A glutamate on the face of a helix, with aspartates and small nonpolar residues around it, marked the site where an antibody Fv met its target, a RidA family protein from Pseudomonadota. All structures and effects on binding described here were predicted by computer, and none was measured at the bench.

The target: MTIERIRVKTRSSPVLRHNDTVYLTGQIGEGATVTEQTKSCLARIDALLAEVGTDKRHLLQATIWLADMGDYDAVNEVWDAWVPEGCAPVRSCGEVSVLDPNSRVEIIIIAAMPAA

The starting Fv: VH: DVQLQESGPSLVKPSQTLSLTCSVTGDSVSRKYWSWIRKFPGNRLEYMGYVDPRGTTYYNPSLKSRISITRDTSKNQYYLDLNSVTTEDTATYYCANLQLDYWGQGTLVTVSA VL: DIVLTQSPATLSVTPGNSVSLSCRASQSVINWLHWYQQKSHESPRLLIKFASRLESGIPSRFSGSGSGTDFTLSINSVETEDFGMYFCQQRWKLPYTFGGGTKLEIK

In silico complex, binder last:
């Protein structure tokens, strides 16, 4: 059993690898609009996955938290453009209270390492 | 299916406010993102801005504070107001959804003395 | 703003021949590049979304390719109804922008 924690903080680990599975803490993005925030958020996810040697072709699970379901279509447009064909993870999307007062979206990713 | 139709005056004098209406059928103005686009003579297209489900707006910085996009959800309509127009605002104006896959037919507005 | 440069400005073609239209972005738009057709007195019609995804109801003779900054719209065996203006459009960064257009006309 091997657990590798990247940039461990007091309350959480931003990135955690357990064997061939990678867990990301919830990611938010920057931008004046939910579309910009989602693009920023997914870019941060791309960077974190690349840092540990995997990518969005290896997604297992995604949880999407929205501040307001009125943003569902706009977030989905960005998500659908980002997910590689045939590589969609299991996904849940729902409305929650977002802790950052300016955030409209938060995305939580579990991914696999690529096969050797 | 979603349908959009622009209406408003075809002629506006300089320094006045250009006001247009988009009537939407087949979807809800209050629950989606809705856009305004214009096409100048010479085939240049400009994205003007949108209004979102909360009534919050985005405006192209090129229009500064001259632009206003509002809605009347009881009529399922949204509106464009462009203040202090000049002849350079002569264009065909379109309403569309956020994804720009549903467009109105367009309305030509000429700004002339 | 992201500038989209389309070339050529005008393309004359005999029906039955194939053509390619170019769109170049001043910075990467990833795959957020869309293609529209506009015929005289009509509104723009979406043909290709996200560089290469054919919109429902669009004939298969239309195809798109490219990513990042360089994109191509191809029309295999041009038909008479294909003549008109073609615009590329990016929705990667606000303000969203359009190319200057390519006029496809009969030779």
């Amino acid at each position: 059993m091997t657990i590798e924690r990247i940039r461990v903080k007091t309350r959480s680990s931003p990135v955690l690898r357990h064997n061939d599975t990678v867990y990301l803490t919830g990611q938010i993005g920057e931008g004046a609009t939910v579309t910009e925030q989602t693009k920023s958020c997914l870019a941060r996810i791309d960077a974190l996955l690349a840092e540990v040697g995997t990518d969005k072709r290896h997604l297992l699970q995604a949880t999407i938290w929205l501040a307001d379901m009125g943003d569902y279509d706009a977030v989905n447009e960005v998500w659908d453009a980002w997910v590689p064909e045939g590589c969609a993870p299991v996904r849940s999307c729902g409305e929650v209270s977002v802790l950052d007062p300016n955030s409209r979206v938060e995305i939580i990713i579990i991914a696999a390492m690529p096969a050797a | 299916d979603v349908q959009l139709q622009e209406s408003g005056p075809s002629l506006v004098k300089p320094s006045q406010t250009l006001s247009l209406t988009c009537s939407v059928t087949g979807d809800s103005v209050s629950r989606k993102y809705w856009s305004w686009i214009r096409k100048f003579p010479g085939n240049r297209l400009e994205y003007m801005g949108y209004v979102d489900p909360r009534g919050t707006t985005y405006y192209n910085p090129s229009l500064k504070s001259r632009i206003s996009i509002t809605r009347d959800t009881s009529k399922n309509q949204y509106y464009l107001d462009l203040n202090s127009v000049t002849t350079e605002d002569t264009a065909t104006y379109y309403c569309a959804n956020l994804q720009l896959d549903y467009w109105g037919q367009g309305t030509l507005v000429t700004v002339s003395a | 703003d992201i500038v989209l440069t389309q070339s050529p400005a005008t393309l004359s073609v005999t029906p039955g021949n194939s053509v390619s239209l170019s769109c170049r972005a001043s910075q990467s738009v990833i795959n957020w590049l869309h293609w529209y057709q506009q015929k005289s007195h009509e509104s723009p019609r979406l043909l290709i979304k996200f560089a290469s995804r054919l919109e429902s109801g669009i004939p298969s003779r239309f195809s798109g390719s490219g990513s990042g900054t360089d994109f191509t719209l191809s029309i295999n065996s041009v038909e008479t109804e294909d003549f008109g203006m073609y615009f590329c459009q990016q929705r990667w960064k606000l303000p969203y922008t359009f190319g200057g257009g390519t006029k496809l006309e009969i030779k």

Antibody residues carry HC for the heavy chain or LC for the light chain and are numbered sequentially along each chain; residues without a prefix are the target's. The glutamate was E77, on a helical stretch running from G70 to A81. The heavy chain covered the G70 end and reached R104 in a loop, while the light chain covered the A81 end and K39 on another helix.

The first design combined HC Q99M in CDR-H3 with LC F50Y in CDR-L2. Both original side chains had rested against E77, and the phenylalanine had also covered A81. The pair ranked lower than the start. The Fv could not be placed on the target with confidence, so there were no new contacts to read and no way to divide the loss between the edits.

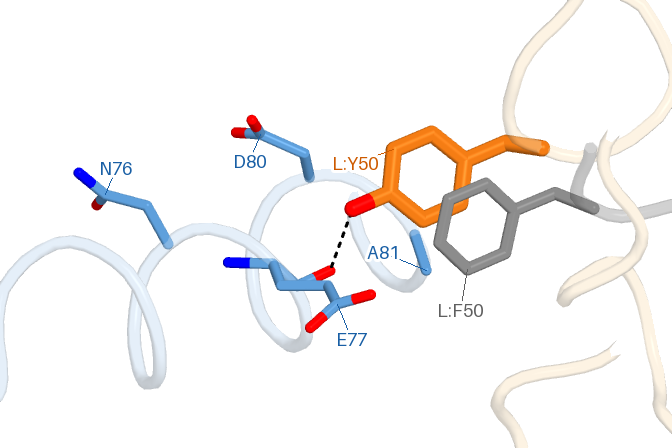
LC F50Y near N76, E77, D80 and A81, with the old side chain gray, the new one orange and the target's residues blue. In every panel, a dashed line is a polar contact in that particular model; only those that persist from model to model count as bonds in the text.

LC F50Y was then made alone, adding just a hydroxyl to the ring that lay over E77 and A81. This design ranked far lower than the start, again without a reliable binding mode. The contacts did not explain why so small an addition cost so much in this background.

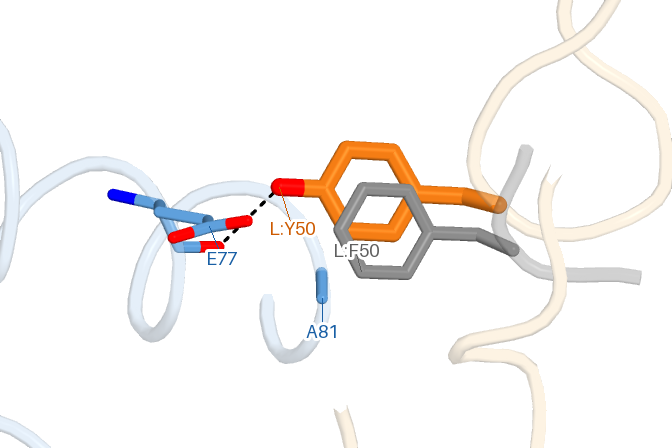
LC F50Y beside E77 and A81.

The next design paired HC Y33S in CDR-H1 with LC W92Y in CDR-L3. The tyrosine had hydrogen-bonded to D71 and leaned on A74; the tryptophan had lain against K39, with a backbone hydrogen bond to it. The result ranked lower. HC S33 made no consistent contact, and LC Y92 kept the backbone bond but not the packing. HC Y50 picked up T33, while HC L98 let go of A74 and LC N31 lost its bond to the A81 backbone. Both replacements were smaller and probably filled the interface less well, though either could have been responsible.

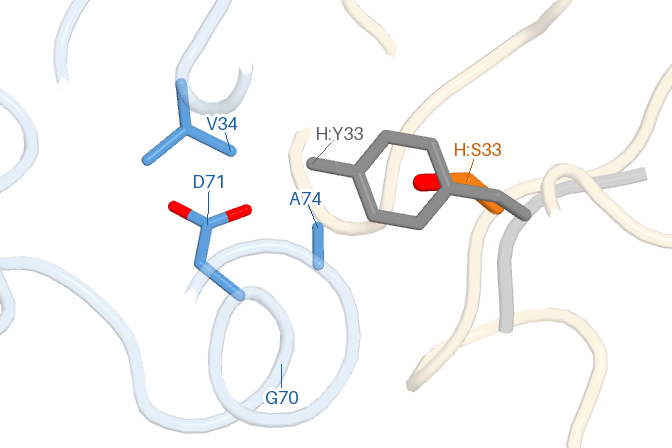
HC Y33S with V34, G70, D71 and A74.

HC R54Q in CDR-H2 came with LC L94Q in CDR-L3. The arginine had formed a salt bridge with D71 while lying against the like-charged R104, and the leucine had only grazed T33 and E36. This combination ranked below the start and yielded no dependable complex. Perhaps losing the salt bridge outweighed any relief from repulsion, but the leucine edit could not be excluded.

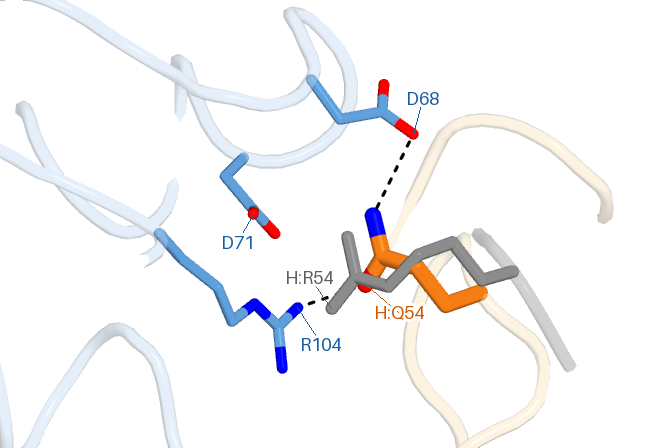
HC R54Q among D68, D71 and R104.

HC P53S replaced a CDR-H2 proline that sat against G70. The ranking was essentially unchanged, and the start remained the best design so far. Serine still sat on G70, while neighboring HC R54 gave up its salt bridge with D71 and packed against D68. A glycine leaves the helix surface open to close approach, and either small residue apparently fitted there.

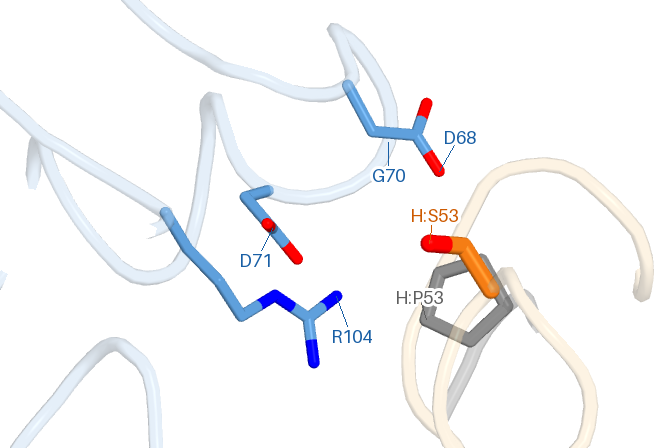
HC P53S with D68, G70, D71 and R104.

HC Y33R and HC Q99N were tried together, changing the tyrosine on D71 and A74 and shortening the glutamine on E77. They ranked far lower, and the model settled on no trustworthy arrangement. An arginine might seem a natural partner for D71, but it lacks the aromatic ring that had covered A74. That was a plausible cost, although asparagine may also have fallen short of E77.

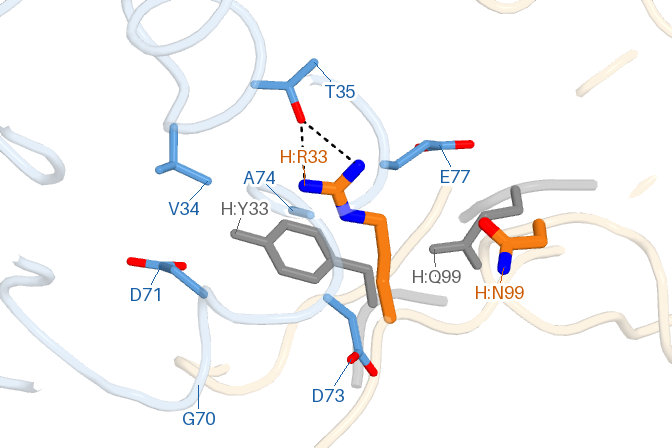
HC Y33R and HC Q99N with target residues including D71, D73, A74 and E77.

Another design brought together HC P53S, at the proline on G70, and LC F50Y, at the phenylalanine on E77 and A81. It ranked higher than the start and became the best design so far, with both edits carried forward. HC S53 stayed on G70 and now hydrogen-bonded to D68. LC Y50 bonded to the backbone of E77 and packed against E77, D80 and A81. Elsewhere HC Q99 reached D73 and LC R53 bonded to the V83 backbone, while LC R91 lost its backbone bond to K39.

Neither edit had helped alone, and the tyrosine had been very costly, so the gain belonged to the combination. One reading was that the serine let the Fv settle a little differently, giving the tyrosine's hydroxyl a partner.

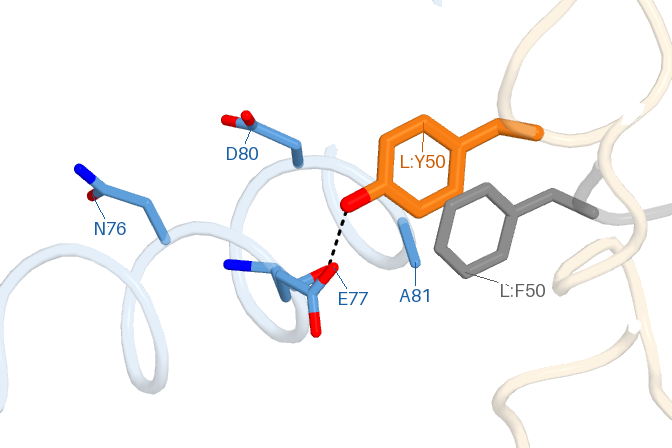
LC F50Y against N76, E77, D80 and A81.

On that new background, LC Y50R exchanged the tyrosine spanning E77, D80 and A81 for a positive side chain. The design ranked far below the best design so far, and its position on the target was uncertain. Despite the acids nearby, this spot seemed to need a ring lying on the helix, which a flexible, charged arginine would imitate poorly.

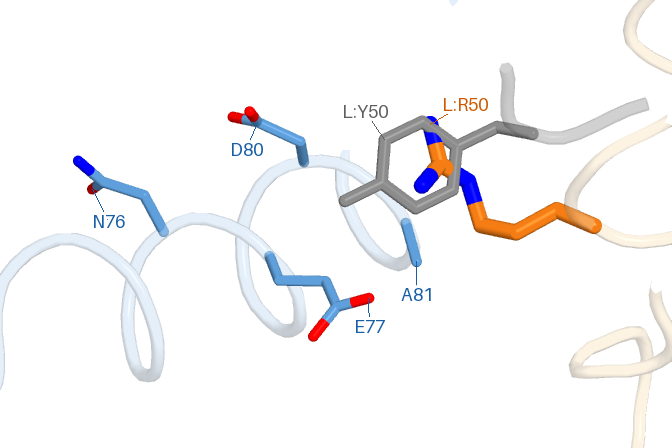
LC Y50R near N76, E77, D80 and A81.

HC Y33R was next combined with HC R54P. The tyrosine had been bonded to D71 and packed on both D71 and A74; HC R54, still beside R104, by now formed its salt bridge with D68. The ranking fell far lower, with no credible complex to inspect. Losing the ring may have hurt, but proline also removed a charge and would have constrained the CDR-H2 backbone, so the cause stayed ambiguous.

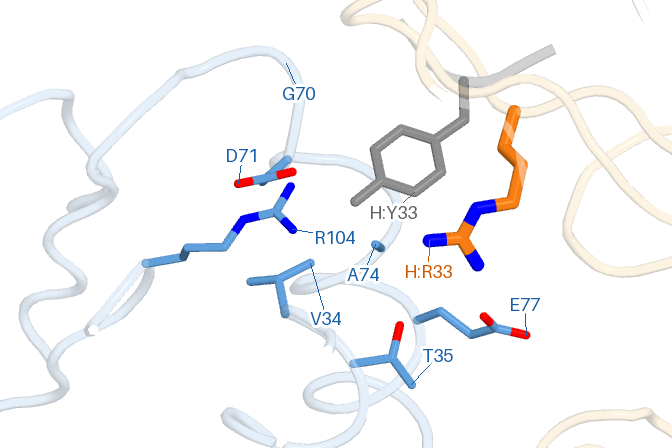
HC Y33R with target residues including G70, D71, A74 and R104.

HC V29I altered a CDR-H1 residue with no lasting hold on the target, and the accompanying LC Y50F removed the hydroxyl bonded to the E77 backbone. Together they ranked lower. HC I29 likewise stayed clear of the target. LC F50 still covered E77 and A81 but lacked the hydrogen bond and the contact with D80, and HC Q99 slipped off D73. This fitted the idea that the hydroxyl was useful once HC S53 was present, though an indirect effect of the isoleucine remained possible.

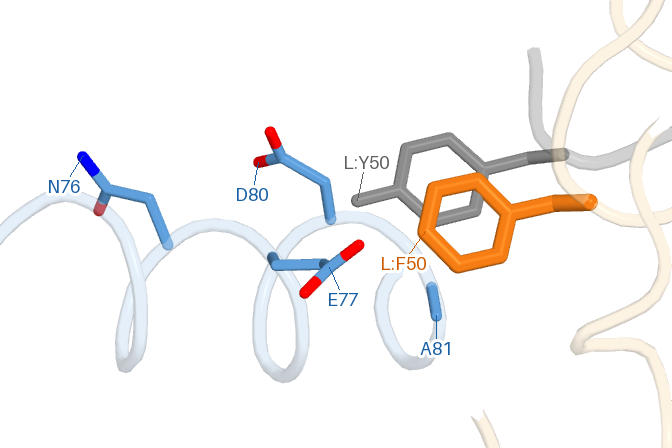
LC Y50F with N76, E77, D80 and A81.

LC R91V changed the CDR-L3 arginine that formed a salt bridge with E77. On its own, this edit ranked far lower and left the binding mode unresolved. Valine is short and uncharged, so it probably left the glutamate without a counter-charge in a spot crowded by other antibody side chains, where water could not easily compensate.

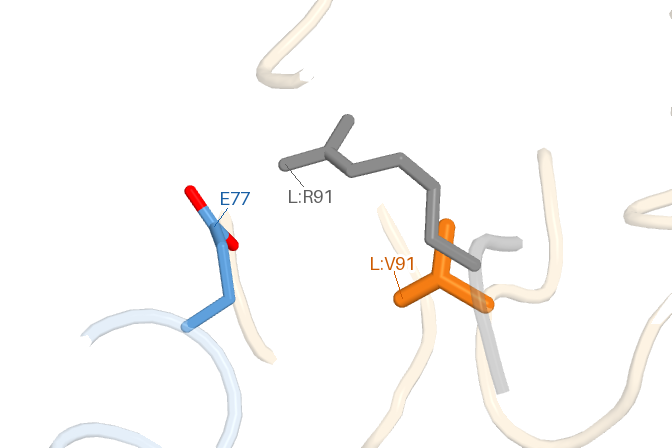
LC R91V opposite E77.

HC K32R in CDR-H1 and HC D52P in CDR-H2 each changed a salt-bridging residue: the lysine had paired with D73 and the aspartate with R104. The design ranked far lower. HC R32 preserved the bridge to D73, and HC Q99 gained a bond to the D73 backbone, but HC P52 had no stable contact. The lost pairing with R104, perhaps with distortion of the loop, was the likelier cause, although neither edit was tested alone.

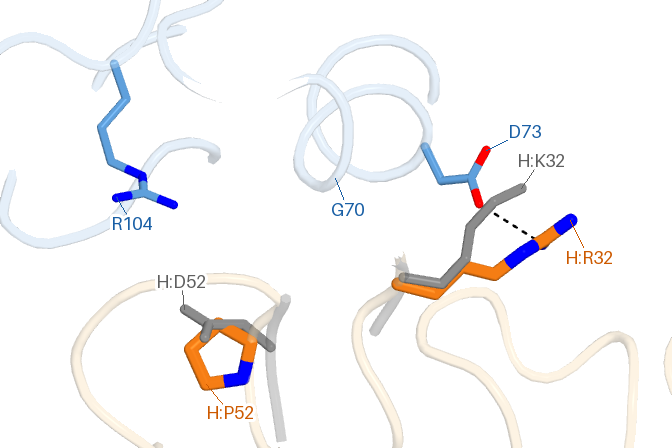
HC K32R and HC D52P with G70, D73 and R104.

LC K93S shortened a CDR-L3 lysine that had made no persistent contact with the target. It ranked higher, and the serine was kept in the new best design so far. LC S93 did not engage the target either, and the only contact change was that LC Y50 stopped packing on E77, which did not account for the gain. Removing a positive charge from the loop facing K39 may have helped, but that was conjecture.

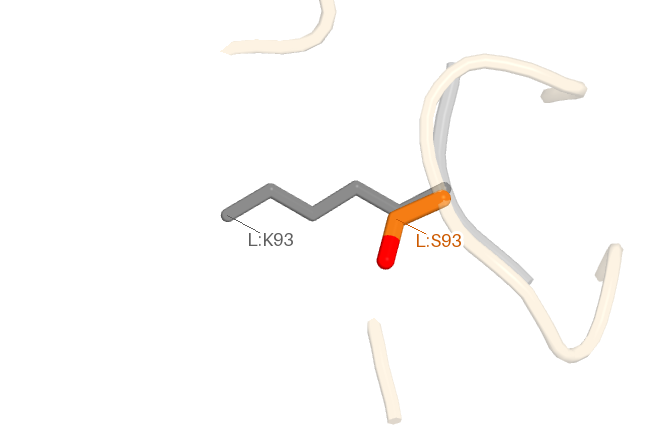
LC K93S, with no target residue near enough to be drawn.

HC Y33K put a lysine in place of the tyrosine that bonded to D71 and covered A74. This single edit ranked far lower, and no convincing placement emerged. It isolated what the serine and arginine designs had only suggested: the tyrosine mattered. The likely reason was that it offered a hydroxyl to the aspartate and a flat surface to the alanine at once, which a positive charge could not replace.

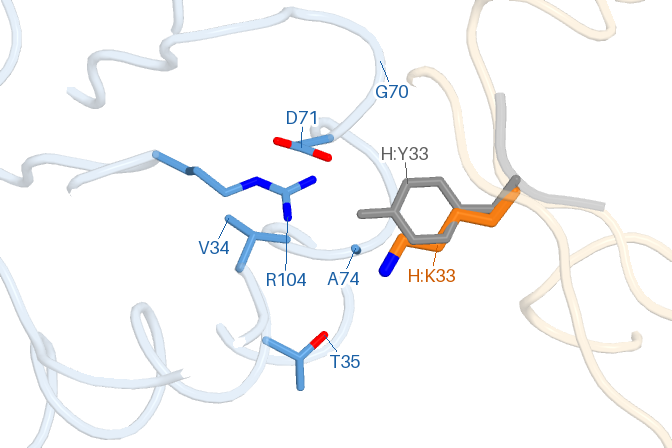
HC Y33K, laid onto the earlier design's pose, with target residues including G70, D71 and A74.

HC Q99M was then paired with LC E55Y in CDR-L2. The glutamine had been resting on D73 and E77, while the glutamate had no regular target contact. This design ranked higher, and both edits were kept. HC M99 packed on E77 alone, LC Y55 stayed off the target, and HC K32 no longer packed on D73 but retained its salt bridge. Methionine may have suited the aliphatic part of E77, or removing a negative charge may have helped against an acidic site. The contacts did not settle it, and since HC Q99M had also appeared in a lower-ranking pair, it could not be credited by itself.

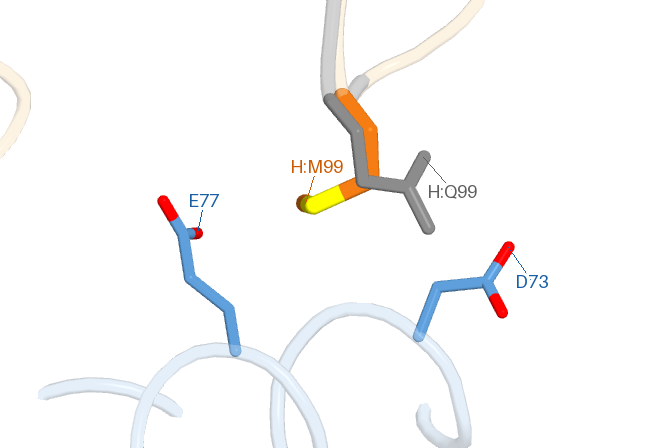
HC Q99M beside D73 and E77.

That design was the best overall, carrying HC P53S and HC Q99M along with LC F50Y, LC E55Y and LC K93S. It ranked far higher than the start, and its interface was predicted with confidence.

The final Fv: VH: DVQLQESGPSLVKPSQTLSLTCSVTGDSVSRKYWSWIRKFPGNRLEYMGYVDSRGTTYYNPSLKSRISITRDTSKNQYYLDLNSVTTEDTATYYCANLMLDYWGQGTLVTVSA VL: DIVLTQSPATLSVTPGNSVSLSCRASQSVINWLHWYQQKSHESPRLLIKYASRLYSGIPSRFSGSGSGTDFTLSINSVETEDFGMYFCQQRWSLPYTFGGGTKLEIK

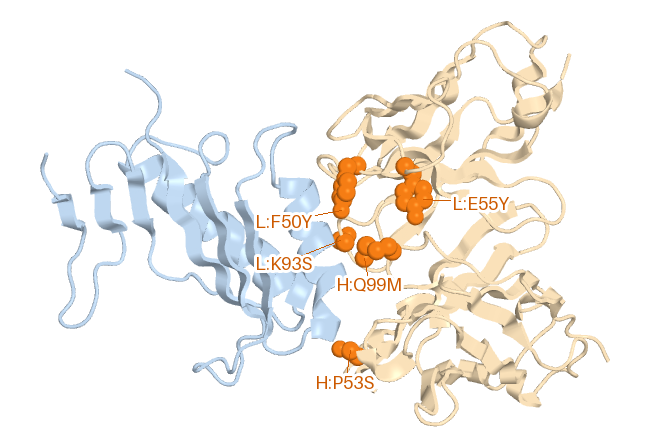
The whole final complex, with the target pale blue, the binder pale orange and the side chains that differ from the start as orange spheres.

For this target, the predictions favored aromatic rings laid along the helix, with charges placed at specific partners. The clearest needs were an arginine at LC 91 for E77 and a tyrosine at HC 33 for D71 and A74. They favored tyrosine at LC 50, bonded to the E77 backbone and covering D80 and A81, but only in company with serine at HC 53, next to D68 and G70. With less direct evidence, they supported keeping the acid at HC 52 for R104, the arginine at HC 54, a positive side chain at HC 32 for D73 and the tryptophan at LC 92 on K39. LC W32 and HC L98 provided further packing but were never varied. Serine was preferred to lysine at LC 93, and methionine at HC 99 did well alongside tyrosine at LC 55.

The predictions argued against trading the rings at HC 33 or LC 50 for lysine or arginine just because the site was acidic, against removing the counter-charge to E77 and, more tentatively, against prolines at HC 52 or HC 54.